A minibinder against flagellar FliJ protein

The starting design was a 68-residue minibinder that laid its second and third helices against a mostly helical surface of flagellar FliJ protein from Verrucomicrobiota. All structures and binding effects described here were computed, and none was measured experimentally.

Target sequence: MKAFKFTLEAVRTLRTRQEKNALEQYGKAVQVREQAVAFLWQVREELEKIFKERMSLSEGAPASALAHLEKWTGEVAARERECINNVQLASLRVETTWQALLGARQEREIVEKYLERQRERYDRSLDREEQKALDELAGRRGAPSALVPTFAWN

Starting design: SKATQEQIDELERAVAAARSSSELNAILNRAIRILDDAEDDDDDDEDEEEERLIAQLRKLMLRIAKML

Residues cited with numbers from 25 to 68 belong to the binder, and all others to the target. On the second helix, Asn25, Leu28 and Asn29 gathered around target Arg15, Ile32 and Leu35 rested on Tyr114, and Asp36, Glu39 and Asp40 paired with target arginines. On the third, Arg58, Met61 and Leu62 covered target Leu8, while Ala65 met Val11.

The first trial put tryptophan in place of Asn29 and tyrosine in place of Asp42, and was predicted to destabilize binding. Trp29 traded hydrogen bonds to target Arg15 and Glu107 for broad packing, and Tyr42, in a loop, reached Arg124 and Arg128. Asn25 also lost hydrogen bonds, suggesting that the added packing did not repay the polar losses.

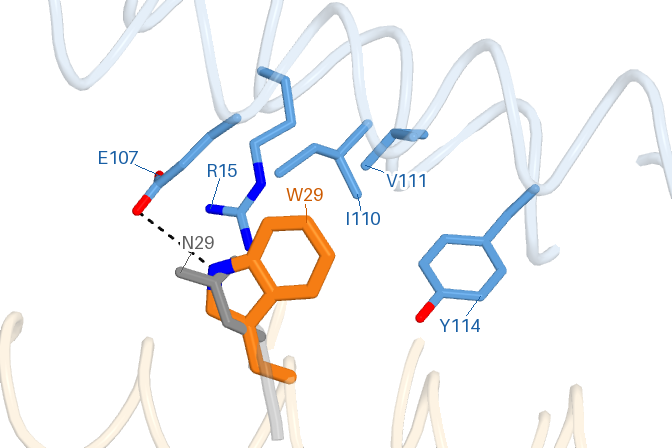
Tryptophan (orange) in place of Asn29 (gray), with target Arg15, Glu107 and Tyr114 (blue). Throughout, dashed lines are the polar contacts of just the one model drawn; only those that persist from model to model count as bonds in the text.

With histidine in place of Asn29 and leucine in place of Arg58, binding was expected to be far weaker than for the incumbent, the best design so far. No reliable pose emerged, so the fate of the old contacts with target Arg15, Glu107 and Leu8 was unknown.

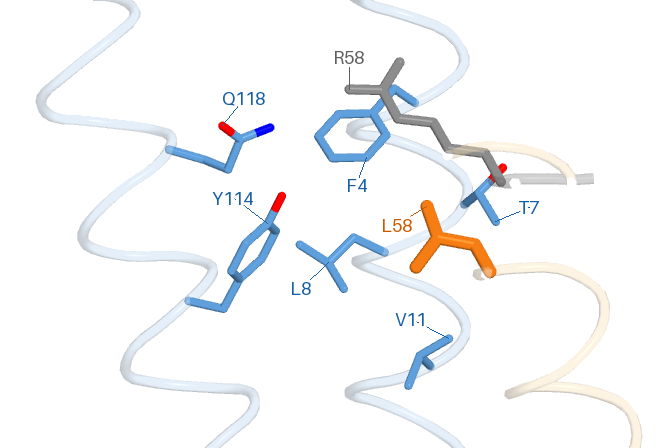
Leucine in place of Arg58, with target Thr7, Leu8 and Tyr114.

Predicted binding with aspartate in place of Ile32 and alanine in place of Leu35 worsened sharply. Both original residues had lain against target Tyr114, and the variant could not be placed with confidence. Burying a charge in a nonpolar patch was a plausible cause.

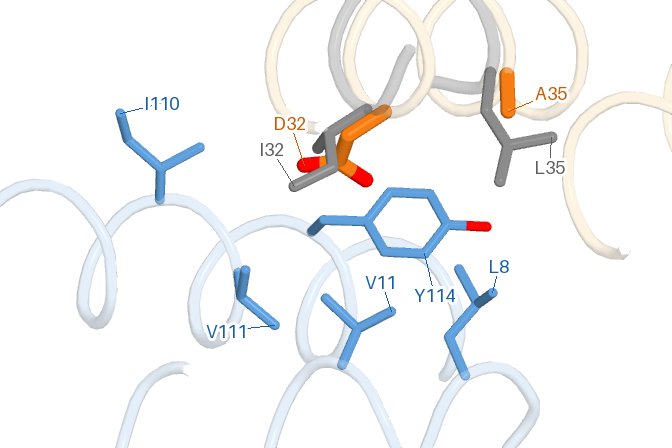
Aspartate and alanine in place of Ile32 and Leu35, overlaid on the incumbent's pose, with target Tyr114.

The form with isoleucine in place of Leu28 and glycine in place of Leu35 was modelled as roughly on a par with the incumbent, which was retained. Ile28 kept target Arg15 but lost Val11, and Gly35 gave up Tyr114. New packing by Ile32 and Ala65 may have compensated.

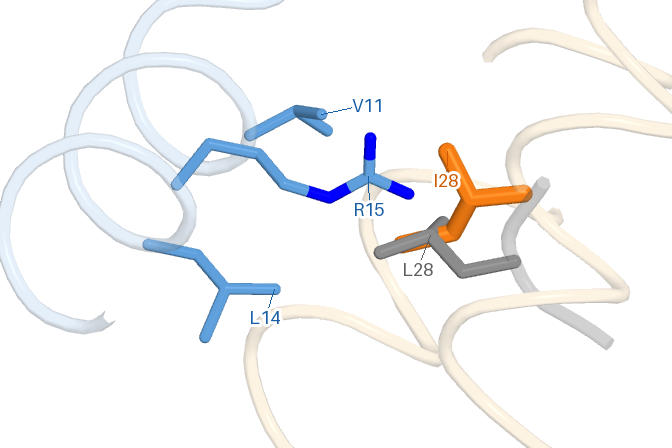
Isoleucine in place of Leu28, with target Val11 and Arg15.

Glutamate in place of Leu28 and leucine in place of Arg58 were predicted to make the binder stick far less tightly. A carboxylate may suit target Val11 poorly where leucine had packed, but there was no dependable pose, and neither mutation was tested alone.

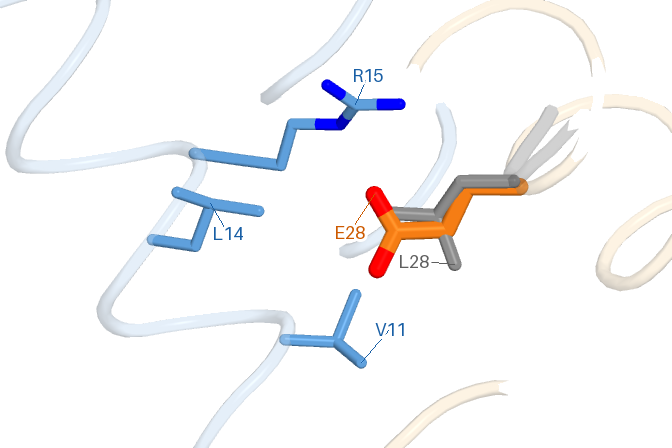
Glutamate in place of Leu28, overlaid on the incumbent's pose, with target Val11 and Arg15.

For serine in place of Asp42 and tyrosine in place of Leu62, the computed verdict was about neutral, and neither was kept. Position 42 remained peripheral, while Tyr62 exchanged target Leu8 for Phe6 and Ala10, apparently an even trade.

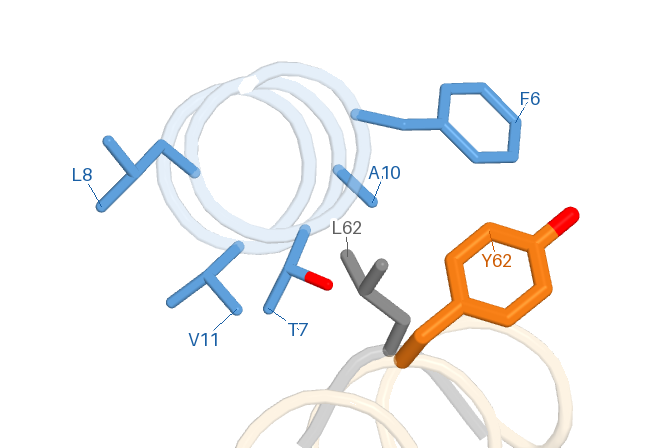
Tyrosine in place of Leu62, with target Phe6, Leu8 and Ala10.

With phenylalanine in place of Ile32 and asparagine in place of Leu62, binding was expected to be stronger than the incumbent's. Where isoleucine had met only target Tyr114, the larger ring also reached Leu8, Ile110 and Val111, seemingly filling a hydrophobic hollow. Asn62 stayed against Leu8, added Ala10 and hydrogen-bonded to the backbone of Thr7, in a loop, where an amide can find unpaired backbone groups. The two contributions could not be separated, and both mutations were carried forward.

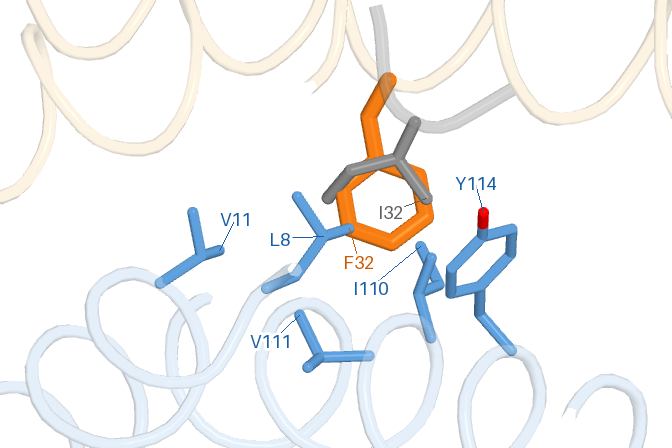
Phenylalanine in place of Ile32, with target Leu8, Ile110, Val111 and Tyr114.

Modelled binding with leucine in place of Asp36 and glycine in place of Arg58 improved. Leu36 gave up a salt bridge to target Arg117 to lie on Tyr114, whose ring suits a nonpolar neighbour. Gly58 shed hydrogen bonds to Thr7 and Tyr114 and only grazed Leu8, while Asn62 gained a bond to the Val11 backbone. Removing the long arginine may have let the third helix settle, although neither mutation was isolated. This variant became the incumbent.

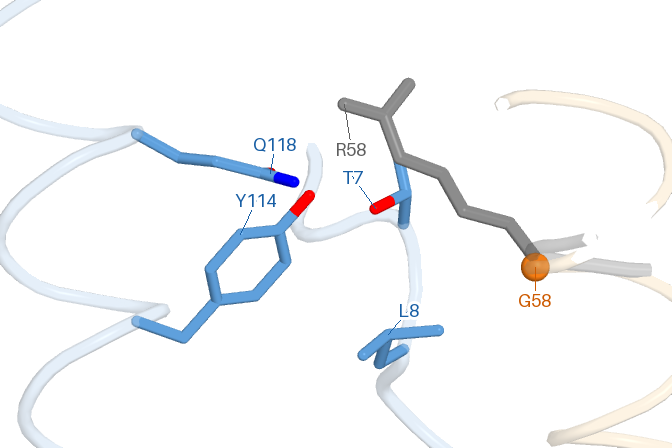
Glycine in place of Arg58, with target Thr7, Leu8 and Tyr114.

The form with histidine in place of Leu35 and threonine in place of Leu68 was predicted to perform worse than the incumbent. His35 added a hydrogen bond to target Tyr114, and the terminal Thr68 preserved contacts with Leu14 and Arg17. The contacts did not explain the decline.

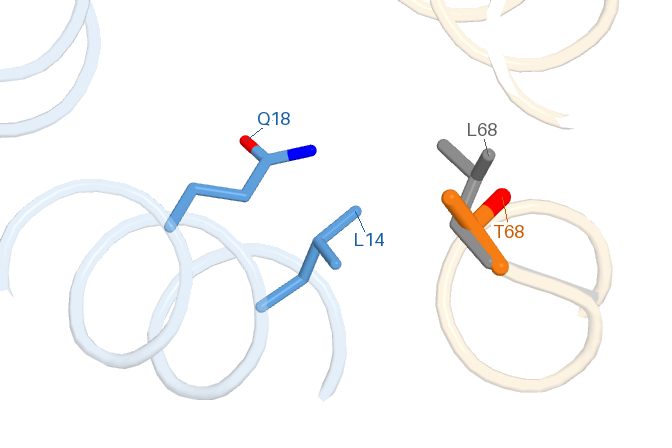
Threonine in place of Leu68, with target Leu14 and Gln18.

Glutamine in place of Asn25 and phenylalanine in place of Leu35 loosened the binder's predicted hold. Phe35 reached target Leu8, but Gln25 lost Arg15, and neighbouring Leu28 and Asn29 lost contacts too. The longer amide may have fitted this cluster poorly.

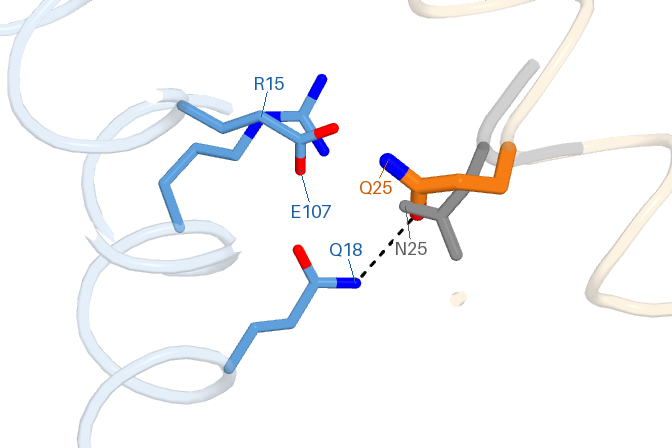
Glutamine in place of Asn25, with target Arg15 and Gln18.

Restoring isoleucine in place of Phe32 and leucine in place of Asn62 was computed to destabilize binding. Ile32 only brushed the hydrophobic patch, and leucine's side chain could not reproduce the hydrogen bonds to the backbone of target Thr7, Ala10 and Val11.

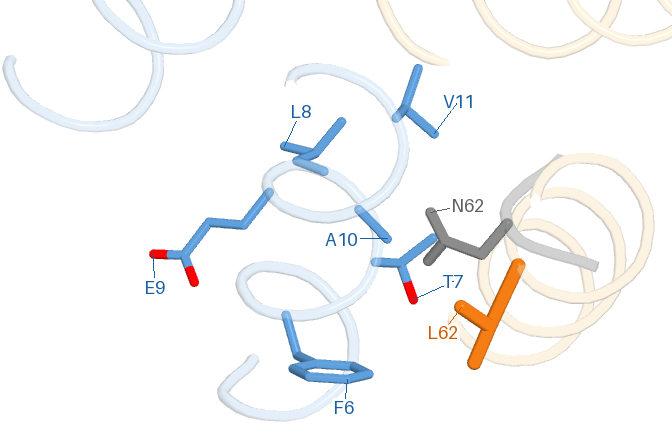
Leucine in place of Asn62, with target Thr7, Ala10 and Val11.

With isoleucine in place of Phe32 and valine in place of Ala65, binding was expected to be weaker than the incumbent's. Val65 retained target Ala10, Val11 and Leu14, whereas Ile32 lost the ring's close packing. This pointed to position 32, without excluding a cost from valine.

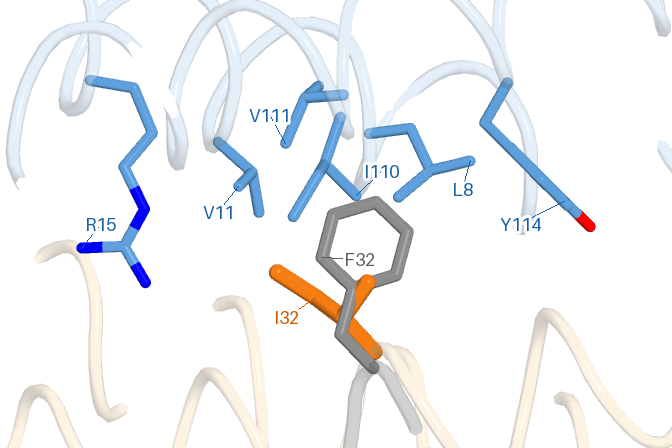
Isoleucine in place of Phe32, with target Leu8, Ile110, Val111 and Tyr114.

Predicted binding with aspartate in place of Glu39 and isoleucine in place of Asp40 roughly held, and the incumbent stayed. Asp39 lost the hydrogen bond to target Tyr114 but paired with both Arg117 and Arg121, perhaps replacing the Arg117 salt bridge surrendered at position 40.

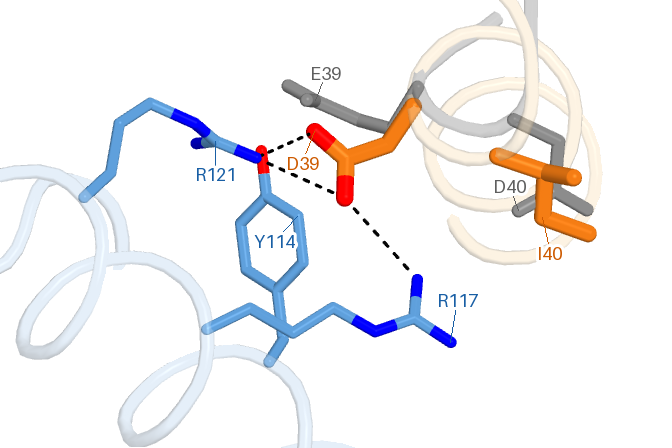
Aspartate and isoleucine in place of Glu39 and Asp40, with target Tyr114, Arg117 and Arg121.

The form with aspartate in place of Leu36 and isoleucine in place of Met61 fared worse than the incumbent in the predictions. Both kept their packing partners, target Tyr114 and Leu8. Asp36 regained Arg117, but Asp40 lost it, so the charge seemingly added little, and Leu28 slipped off Val11 and Arg15.

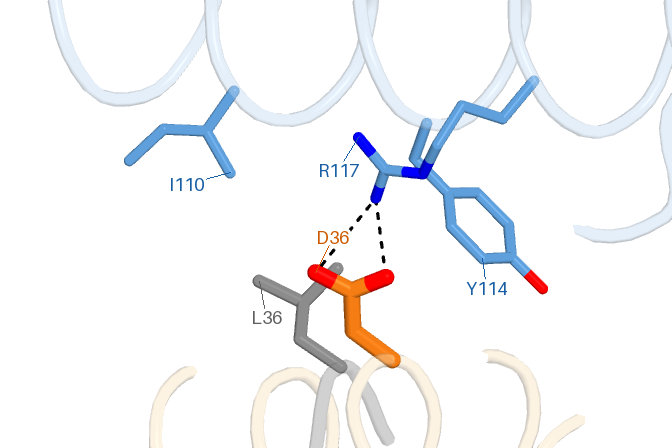
Aspartate in place of Leu36, with target Tyr114 and Arg117.

Phenylalanine in place of Leu35 and valine in place of Met61 were predicted to make the binder stick less tightly. The shorter Val61 scarcely reached target Leu8. Phe35 did reach it, but Phe32 lost Tyr114, possibly because the rings crowded each other.

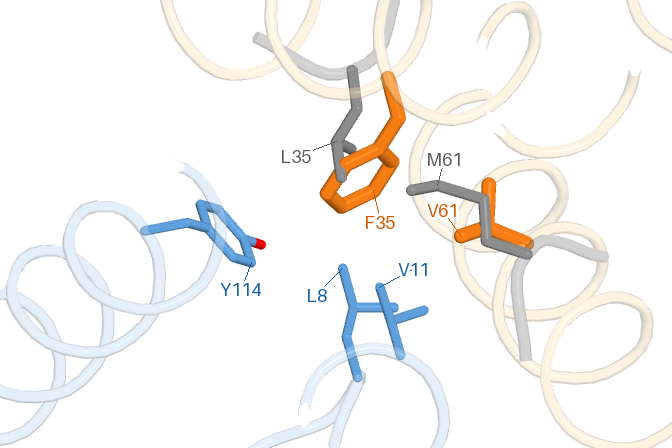
Phenylalanine and valine in place of Leu35 and Met61, with target Leu8 and Tyr114.

For histidine in place of Gly58 and aspartate in place of Leu68, the computed verdict was strongly destabilizing for binding. His58 hydrogen-bonded to target Thr7, and Asp68 abandoned Leu14 for a salt bridge with Arg17. The binder shifted and Glu39 lost Tyr114 and Arg121, so the new polar contacts apparently came at the expense of the wider fit.

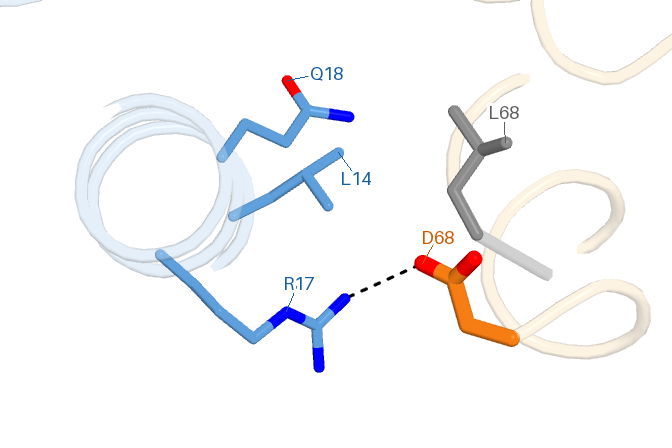
Aspartate in place of Leu68, with target Leu14 and Arg17.

With phenylalanine in place of Asn25 and tyrosine in place of Leu28, binding was expected to be far weaker than the incumbent's. Both rings lay against target Arg15, but the hydrogen bonds from position 25 vanished, Asn29 lost Glu107 and Phe32 lost Leu8. Aromatic bulk seemed a poor substitute for this polar network.

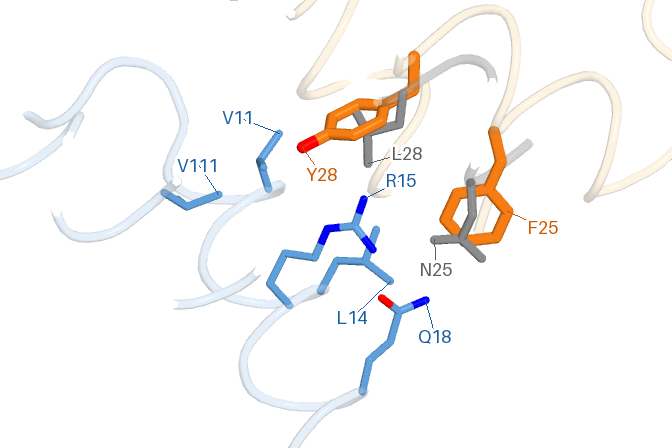
Phenylalanine and tyrosine in place of Asn25 and Leu28, with target Val11, Arg15 and Gln18.

Modelled binding with histidine in place of Phe32 and valine in place of Ala65 worsened greatly. Val65 again kept its partners, while His32 held target Ile110 and Val111 but lost Leu8 and Tyr114. The earlier Val65 variant, differing only in having Ile32, had suffered less, suggesting that this site preferred a nonpolar side chain to a polar ring.

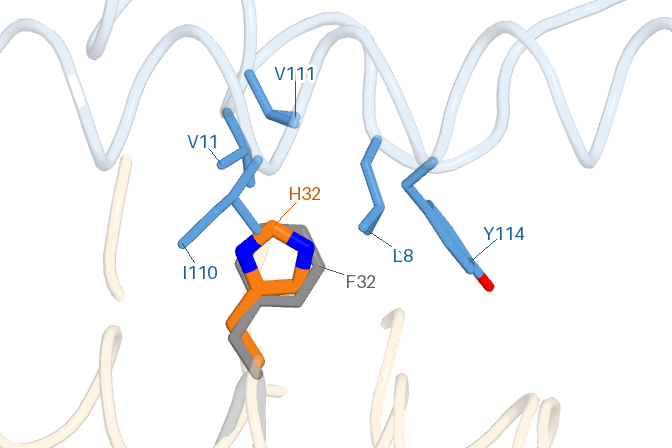
Histidine in place of Phe32, with target Leu8, Ile110, Val111 and Tyr114.

The best design overall came from the eighth trial and carried Phe32, Leu36, Gly58 and Asn62. It was predicted to bind better than the starting design, with a confidently modelled interface.

Final design: SKATQEQIDELERAVAAARSSSELNAILNRAFRILLDAEDDDDDDEDEEEERLIAQLGKLMNRIAKML

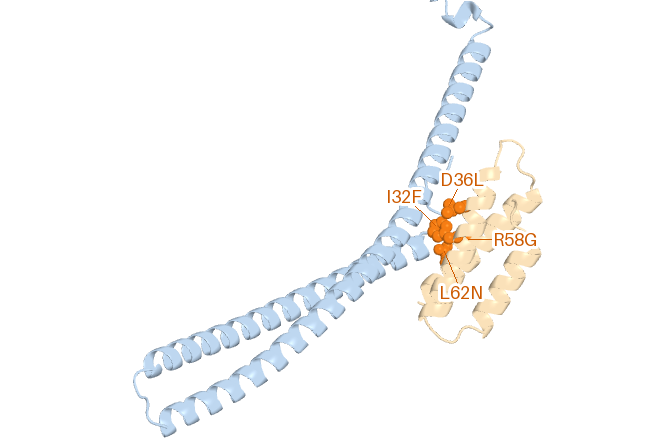
The final complex, with the target pale blue, the binder pale orange and the side chains that differ from the start as orange spheres.

Against this target, the predictions favored a hydrophobic centre, with phenylalanine at binder position 32 spanning target Leu8, Ile110, Val111 and Tyr114, and leucines at 35 and 36 against Tyr114. Along the third helix and tail, they favored glycine at 58, methionine at 61 on Leu8, a backbone-bonding amide at 62, and alanine at 65 and leucine at 68 by Leu14. At the edges, they favored small amides at 25 and 29 with an aliphatic residue at 28 around Arg15, and an acid at 39 facing Arg121, while 40 and 42 tolerated change. Because mutations came in pairs, most of these preferences remained inferences. The predictions argued against polar or charged residues at 32, acids at 28 or 68, rings at 25, 28, 29 or 35, and beta-branched residues at 61.